This post follows a nanobody, a small single-domain antibody, as it is modified against the tRNA 2-thiouridine synthesizing protein A from Hyphomicrobiales, known as TusA. TusA proteins are small sulfur carriers that help modify tRNA, and the sequence used here may be just one domain.

Target sequence: MSQDDCRSPVPDRVLDCRGLACPLPVLRARKALAGLAAGKTLLVEATDPMAAIDLPHLARQDGHVLLHQERDGPAERPVLRFLIRRGSGAGPA

Starting nanobody: QVQLQESGGGLVQAGGSLRLSCAASGSISSKYNMTWYRQAPGKQREWVATMDYYGNPHYASSVEGRFTLSRDNAKNTVYLQMNSLKPEDTAVYYCNLLQGLRQYWGQGTQVTVSS

Co-folded model of the target and the binder:
Amino acid sequence: MSQDDCRSPVPDRVLDCRGLACPLPVLRARKALAGLAAGKTLLVEATDPMAAIDLPHLARQDGHVLLHQERDGPAERPVLRFLIRRGSGAGPA
Amino acid sequence: QVQLQESGGGLVQAGGSLRLSCAASGSISSKYNMTWYRQAPGKQREWVATMDYYGNPHYASSVEGRFTLSRDNAKNTVYLQMNSLKPEDTAVYYCNLLQGLRQYWGQGTQVTVSS
Repeated sequence: MSQDDCRSPVPDRVLDCRGLACPLPVLRARKALAGLAAGKTLLVEATDPMAAIDLPHLARQDGHVLLHQERDGPAERPVLRFLIRRGSGAGPA
Repeated sequence: QVQLQESGGGLVQAGGSLRLSCAASGSISSKYNMTWYRQAPGKQREWVATMDYYGNPHYASSVEGRFTLSRDNAKNTVYLQMNSLKPEDTAVYYCNLLQGLRQYWGQGTQVTVSS
């Protein structure tokens, strides 16, 4: 078995926040991360441009790791994706 | 295509130290994360530490204060310095590289800590 060729669904959970407006993506991401064990990953998909500010800030504030951020899809309605690893000593959980 | 090569594992007495290396080669972007995982026999793979693409290290609580990450960007190599080793640190240690949403795994290196 080649570990370099493993299918790579990196996220342990996907949270679809496309079409949701601030503050819903942040509130839902915070809840989802609190429900994950340390080291597990959450992929958040959002279309509200405020997510590009709010989700990296959430990760820092709650002690998580922002592993990846990208912008994809049509230029007039891009999808923002954030891959976040649940930290071990993070906040409310 | 990315290849990862772990090295530095071995047998050590409790309280001792080891330094693991993970060298990456191939099509490596400027933004990658390197993560160490470990897996003991019969257990699920466990997150140990991540060097994020900004160069900041992050640790699981079970190893914080004892393990230290560092990175040599010229060699695309991340090091895990493991101090104050305990028998419960015994595991195969795997290196993982993440760029974008694609991840790559090394073959693993055995660490055995005897009492």

Residues are numbered sequentially along each chain. The site combines target strands, including G39, V65, L67, H68, L83 and R85, with nearby loops that contribute V10, A38 and S88. It is largely greasy, with a positive charge at R85 and exposed backbone that can hydrogen bond. In the starting model, the binder's L98 and L101, both in CDR3, pack on V10 and L67 and on H68 and L83, respectively. N33 in CDR1 packs on L67 and its side chain hydrogen bonds to that residue's backbone. Framework residues Y37 and W47 both meet R85.

Everything below, structures and outcomes alike, comes from a prediction model; no experiment has checked it. Each step modifies the current lead, and its swaps are carried forward only if the result outperforms that lead in silico.

What happens when the CDR3 tip takes G100H and L101S together? The pair underperforms the starting design in silico by a wide margin, so the lead stays put. Before the swaps, G100 only brushes H68, while L101 packs on H68 and L83. Afterwards, the model finds no dependable placement for either residue. Serine is small and polar, so it probably offers L83 too little greasy surface, though the histidine next door may share the blame.

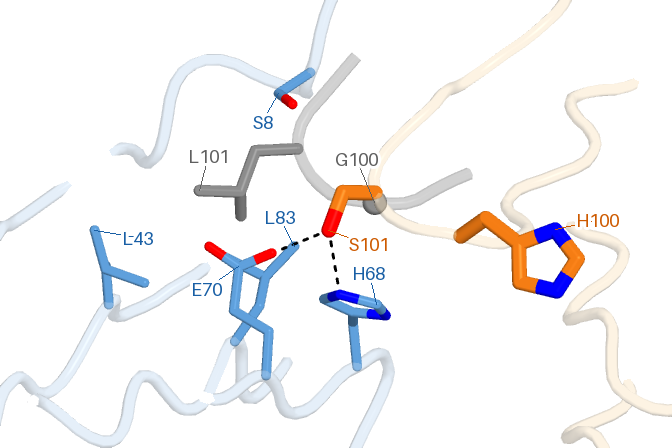
Close-up of L101S and G100H near target residues S8, L43, H68, E70 and L83, with the old side chains gray, the new ones orange and the target's residues blue. In every panel, a dashed line is a polar contact in that particular model; the discussion ignores those that don't recur across predictions.

Could T50Y in CDR2 work alongside L101H in CDR3? The combination falls far short of the current lead in silico and is dropped. T50 starts with light contact to L67 and R85, and L101 with its packing on H68 and L83; neither new side chain has a trustworthy position. Histidine is more polar than leucine, a likely handicap beside L83, but the tyrosine changed too.

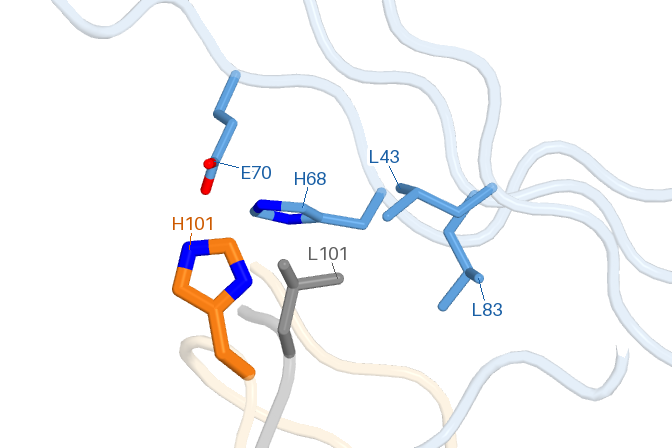
Close-up of L101H, laid onto the earlier design's pose, near target residues L43, H68, E70 and L83.

What if CDR2 gets T50F and Y53M? This version greatly underperforms the current lead in silico, and neither swap is kept. F50 does gain packing on V65 and R85, but M53 merely grazes L66 and L67, where Y53 packed on L67. The binder also shifts, and W47 loses its packing on R85 even as T35 gains a hydrogen bond there. One plausible reading is that the bulkier F50 disturbs its surroundings, so a new contact doesn't guarantee a better whole.

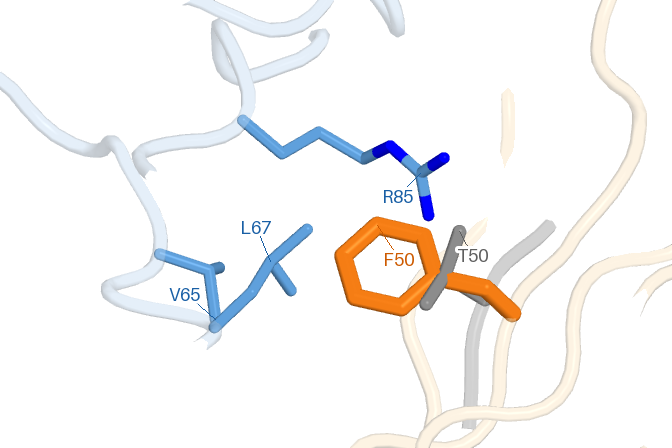
Close-up of T50F near target residues V65, L67 and R85.

How about G100Q with L101I, which keeps position 101 greasy? It underperforms the current lead in silico, plainly but not drastically, and the lead is unchanged. Q100 still just skims H68. I101 keeps its packing on H68 and gains a hydrogen bond from its own backbone to S8, but the packing on L83 disappears. Isoleucine's different shape may fill this spot less well than leucine's, although Q100 could also contribute.

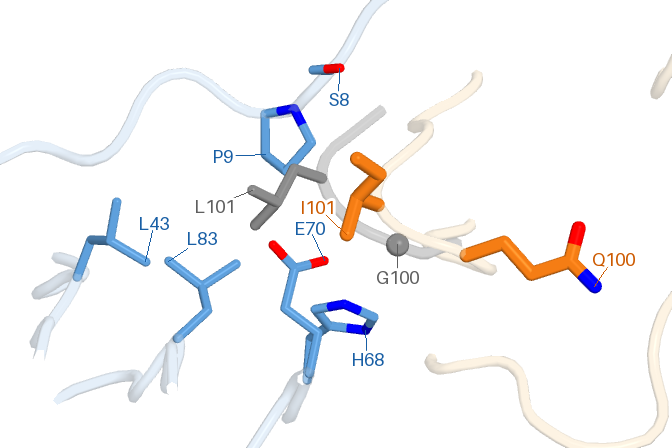
Close-up of L101I and G100Q near target residues S8, P9, L43, H68, E70 and L83.

Does T35I in CDR1 pair well with L98M in CDR3? It underperforms by a large margin in silico, and the lead remains. T35 has been lightly touching R85, and L98 packing on V10 and L67; the model can't place their replacements reliably. Isoleucine gives up threonine's polar group near a charged arginine, which may hurt, but methionine is greasy like leucine, so the contacts don't settle the cause.

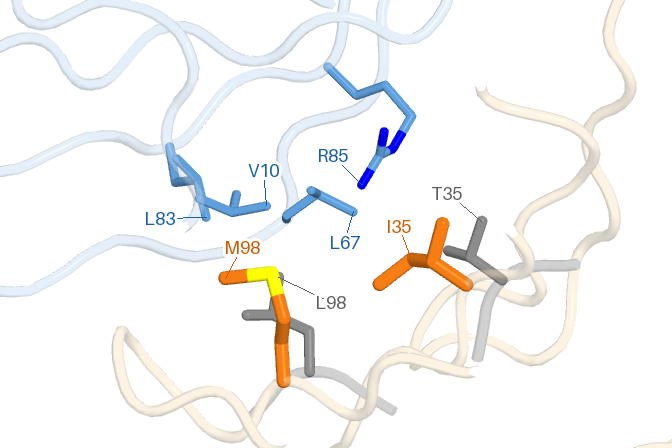
Close-up of L98M and T35I near target residues V10, L67, L83 and R85.

What do T50I and L98Y do as a pair? They leave the design far behind the current lead in silico, and both are discarded. The light touch of T50 on L67 and R85 and the packing of L98 on V10 and L67 give way to an uncertain pose. Tyrosine is larger than leucine and carries a polar group, so it may not suit the same pocket, but T50I is an equally open suspect.

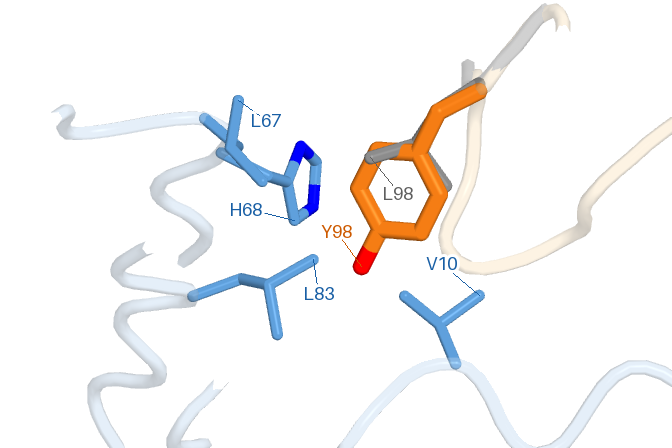
Close-up of L98Y, laid onto the earlier design's pose, near target residues V10, L67, H68 and L83.

Can N33W in CDR1 and Q103I in CDR3 add useful greasy surface? In silico the pair underperforms heavily, so the lead is still the starting design. N33 had both packed on L67 and hydrogen bonded to its backbone, while Q103 packed on V10. With the swaps, no pose is reliable enough to read. Tryptophan can't replace asparagine's compact amide, and that is a reasonable suspicion rather than a proven cause.

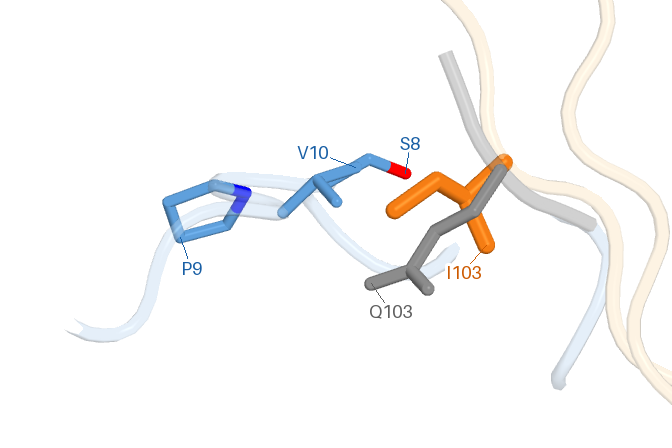
Close-up of Q103I, laid onto the earlier design's pose, near target residues S8, P9 and V10.

What about two changes to the greasy CDR3 contacts, L98I and L101T? The result is much weaker than the current lead in silico, and nothing is carried forward. L98 had covered V10 and L67, and L101 had covered H68 and L83, but the new arrangement is too uncertain to interpret. Threonine is smaller and more polar than leucine, which probably weakens the fit at 101; the effect of L98I can't be separated.

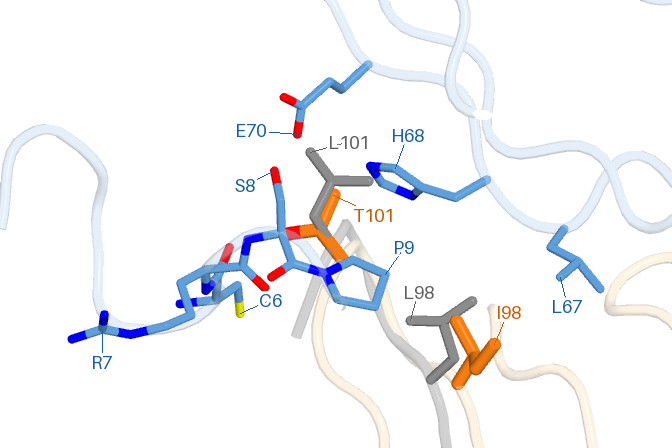
Close-up of L101T and L98I near target residues C6, R7, S8, P9, L67, H68 and E70.

What if the swaps are Y59L in CDR2 and Y104Q in CDR3? This pair outperforms the current lead in silico and becomes the new one. Position 59 keeps its hydrogen bond to S88, which comes from the binder's backbone and so can survive a change of side chain. Y104 had only brushed D4, and Q104 has no steady target contact. The pose shifts, and T35 gains a hydrogen bond to R85. That may help, but the contacts don't show which swap matters.

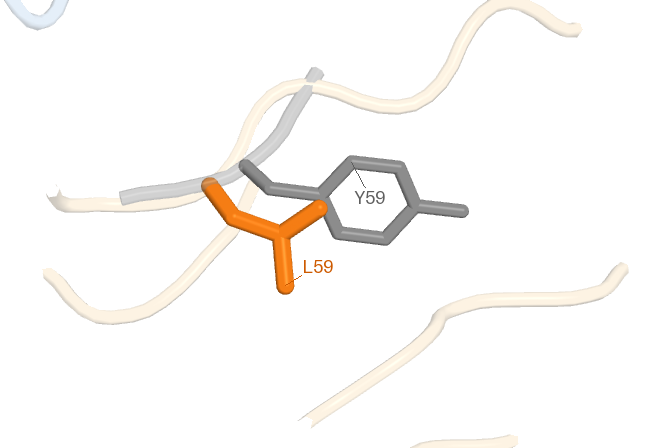
Close-up of Y59L, with no target residue close enough to be drawn.

With L59 and Q104 in place, how does G100N plus L101I fare? It underperforms the current lead by a wide margin in silico, so both swaps are left out. G100 had lightly touched H68 and L83, and L101 had packed on the same two residues; the model now gives no firm placement. Glycine has no side chain, so asparagine adds bulk and polarity at a tight spot, a possible problem that I101 may compound.

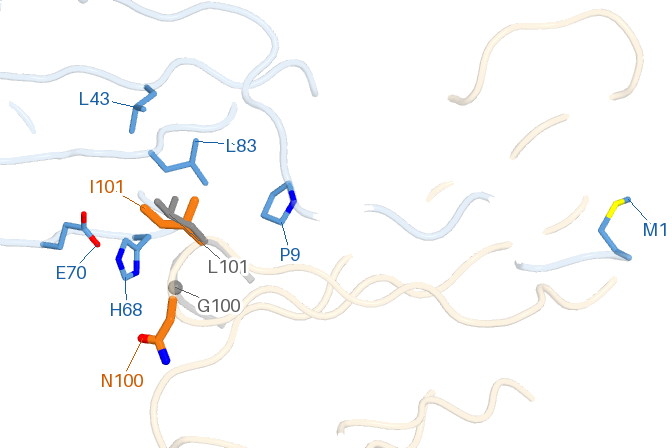
Close-up of L101I and G100N near target residues M1, P9, L43, H68, E70 and L83.

Would methionine serve at two positions, through N33M in CDR1 and H58M in CDR2? The double swap trails the current lead badly in silico and is rejected. N33 had supplied its hydrogen bond to the backbone of L67 as well as packing, and H58 had packed on V65. Neither methionine lands in a position the model trusts. Methionine lacks asparagine's hydrogen-bonding amide, which likely costs something at 33, while H58M remains untested alone.

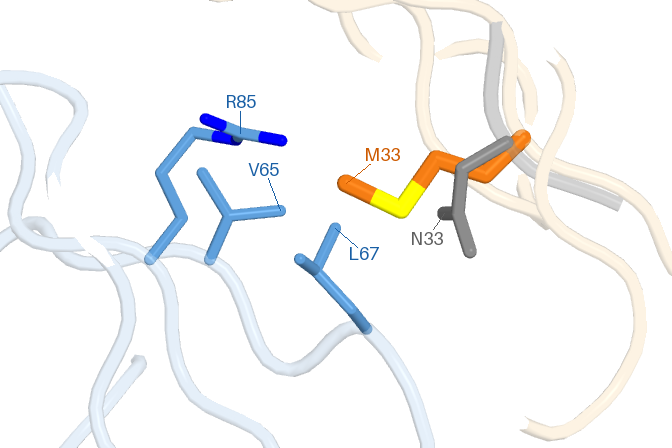
Close-up of N33M, laid onto the earlier design's pose, near target residues V65, L67 and R85.

What does H58F do when L59Y restores the original tyrosine beside it? Together they outperform the current lead in silico, and both are carried forward. F58 packs on V65 as H58 did, and Y59 keeps the backbone hydrogen bond to S88. W47 gains packing on G87, while T35 loses its hydrogen bond to R85. Phenylalanine is greasier than histidine, so it plausibly suits V65 better, though the restored tyrosine may contribute.

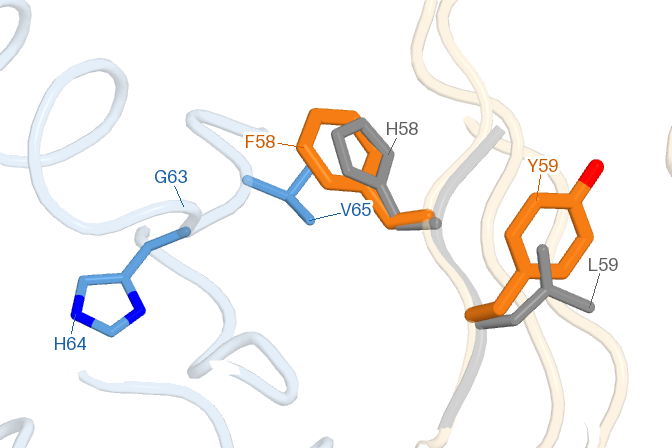
Close-up of H58F and L59Y near target residues G63, H64 and V65.

Now, what do Y53K in CDR2 and L101F in CDR3 bring? The pair outperforms the current lead in silico and replaces it. K53 makes only slight contact with L67, where Y53 had packed. F101, by contrast, packs on L43, H68 and L83, while L101 in the previous lead reached only L83. The larger aromatic ring probably covers more of this greasy patch, although the pairing leaves the lysine's share unknown.

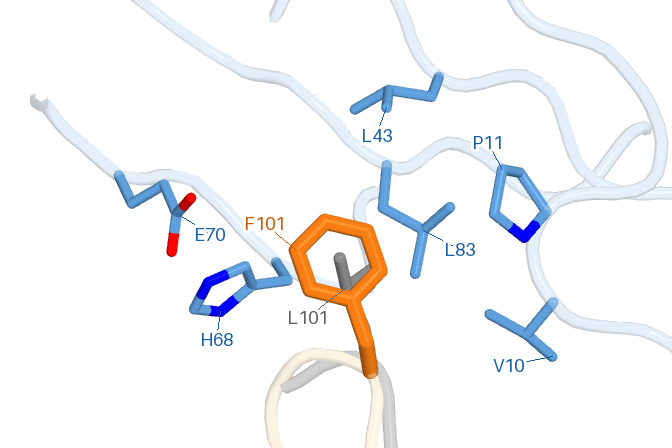
Close-up of L101F near target residues V10, P11, L43, H68, E70 and L83.

Can proline stand in at both greasy CDR3 positions, as L98P and F101P? That version lands far below the current lead in silico, which stays as it was. L98 had packed on V10 and L67, and F101 on L43, H68 and L83, but neither proline has a dependable pose. Proline is smaller than either residue it replaces and stiffens the backbone, so both lost coverage and a changed loop are plausible reasons.

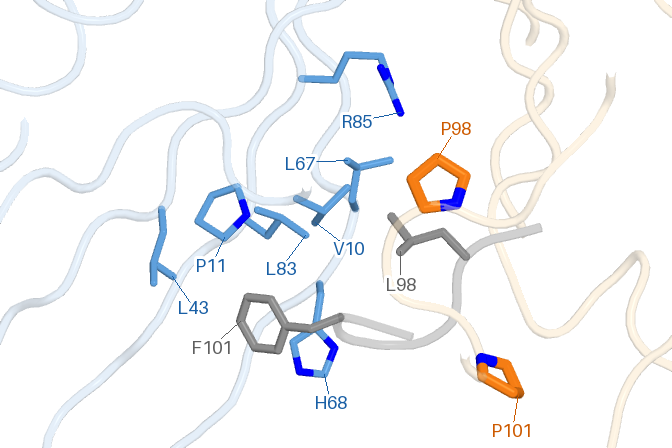
Close-up of F101P and L98P, laid onto the earlier design's pose, near target residues V10, P11, L43, L67, H68, L83 and R85.

How do N33T and T35Y, both in CDR1, compare? They underperform the current lead by a large margin in silico, and neither is retained. N33 had packed on L67 and hydrogen bonded to its backbone, and T35 had grazed R85; the model is now unsure of both. Threonine is polar but lacks asparagine's amide, and tyrosine is much bulkier than threonine, so either swap could be responsible.

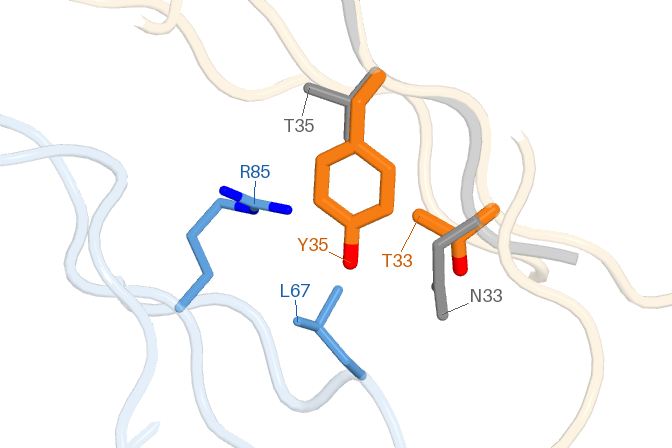
Close-up of N33T and T35Y, laid onto the earlier design's pose, near target residues L67 and R85.

And what if the polar side chains at 33 and 103 turn greasy, with N33V and Q103L? The design underperforms the current lead in silico by a clear but not extreme margin, so the swaps are set aside. V33 only skims L67, without N33's hydrogen bond. L103 loses the side chain's hydrogen bond to the backbone of S8 and the packing on V10, but packs on P9 and forms backbone hydrogen bonds with C6 and R7. The pose shifts, and F101 also reaches P9 and E70. Losing two polar side chains that met target backbone may outweigh those gains.

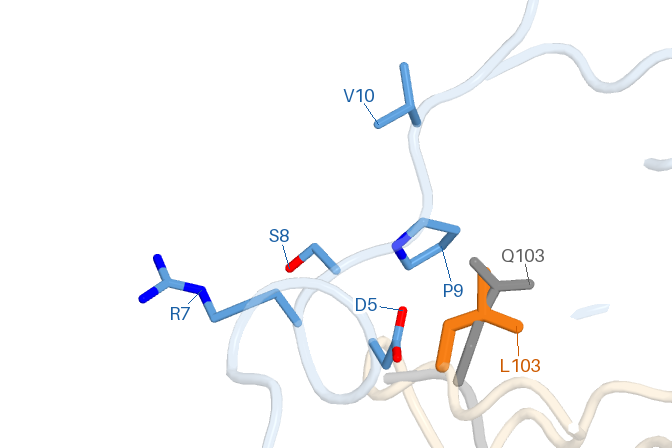
Close-up of Q103L near target residues D5, R7, S8, P9 and V10.

The best design overall is therefore the lead set by Y53K and L101F, which also carries H58F and Y104Q, with Y59 back as it began. It far outperforms the starting nanobody in silico, and its predicted interface is confident.

Best design: QVQLQESGGGLVQAGGSLRLSCAASGSISSKYNMTWYRQAPGKQREWVATMDKYGNPFYASSVEGRFTLSRDNAKNTVYLQMNSLKPEDTAVYYCNLLQGFRQQWGQGTQVTVSS

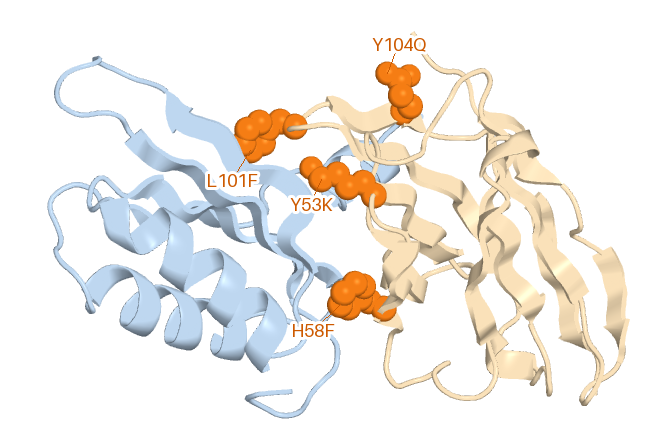
The whole final complex, with the target pale blue, the binder pale orange and the side chains that differ from the start shown as orange spheres.

So what does this target want from a binder? The predictions favor a greasy CDR3 core. At 101, a large aromatic side chain looks best, packing on L43, H68 and L83; serine, histidine, threonine, isoleucine and proline all sit in losing pairs. At 98, leucine covers V10 and L67, and no replacement tried there comes out ahead, not even other greasy ones. At 58, phenylalanine against V65 is favored over histidine, with the caveat that it arrived alongside L59Y.

Polar contacts matter too. Asparagine at 33 is worth keeping for its packing on L67 and its hydrogen bond to that residue's backbone, and glutamine at 103 for its link to the backbone of S8. Threonine at 50 hydrogen bonds to R85 in the best model, and bulkier or greasier replacements are best avoided. Position 59 holds S88 through its own backbone, so its side chain seems more negotiable, as do those at 53 and 104. Glycine at 100 is the safer choice. Framework residues Y37 and W47 also meet R85, but no step tests them. Since every step changes two residues at once, these are preferences to test singly, not settled rules.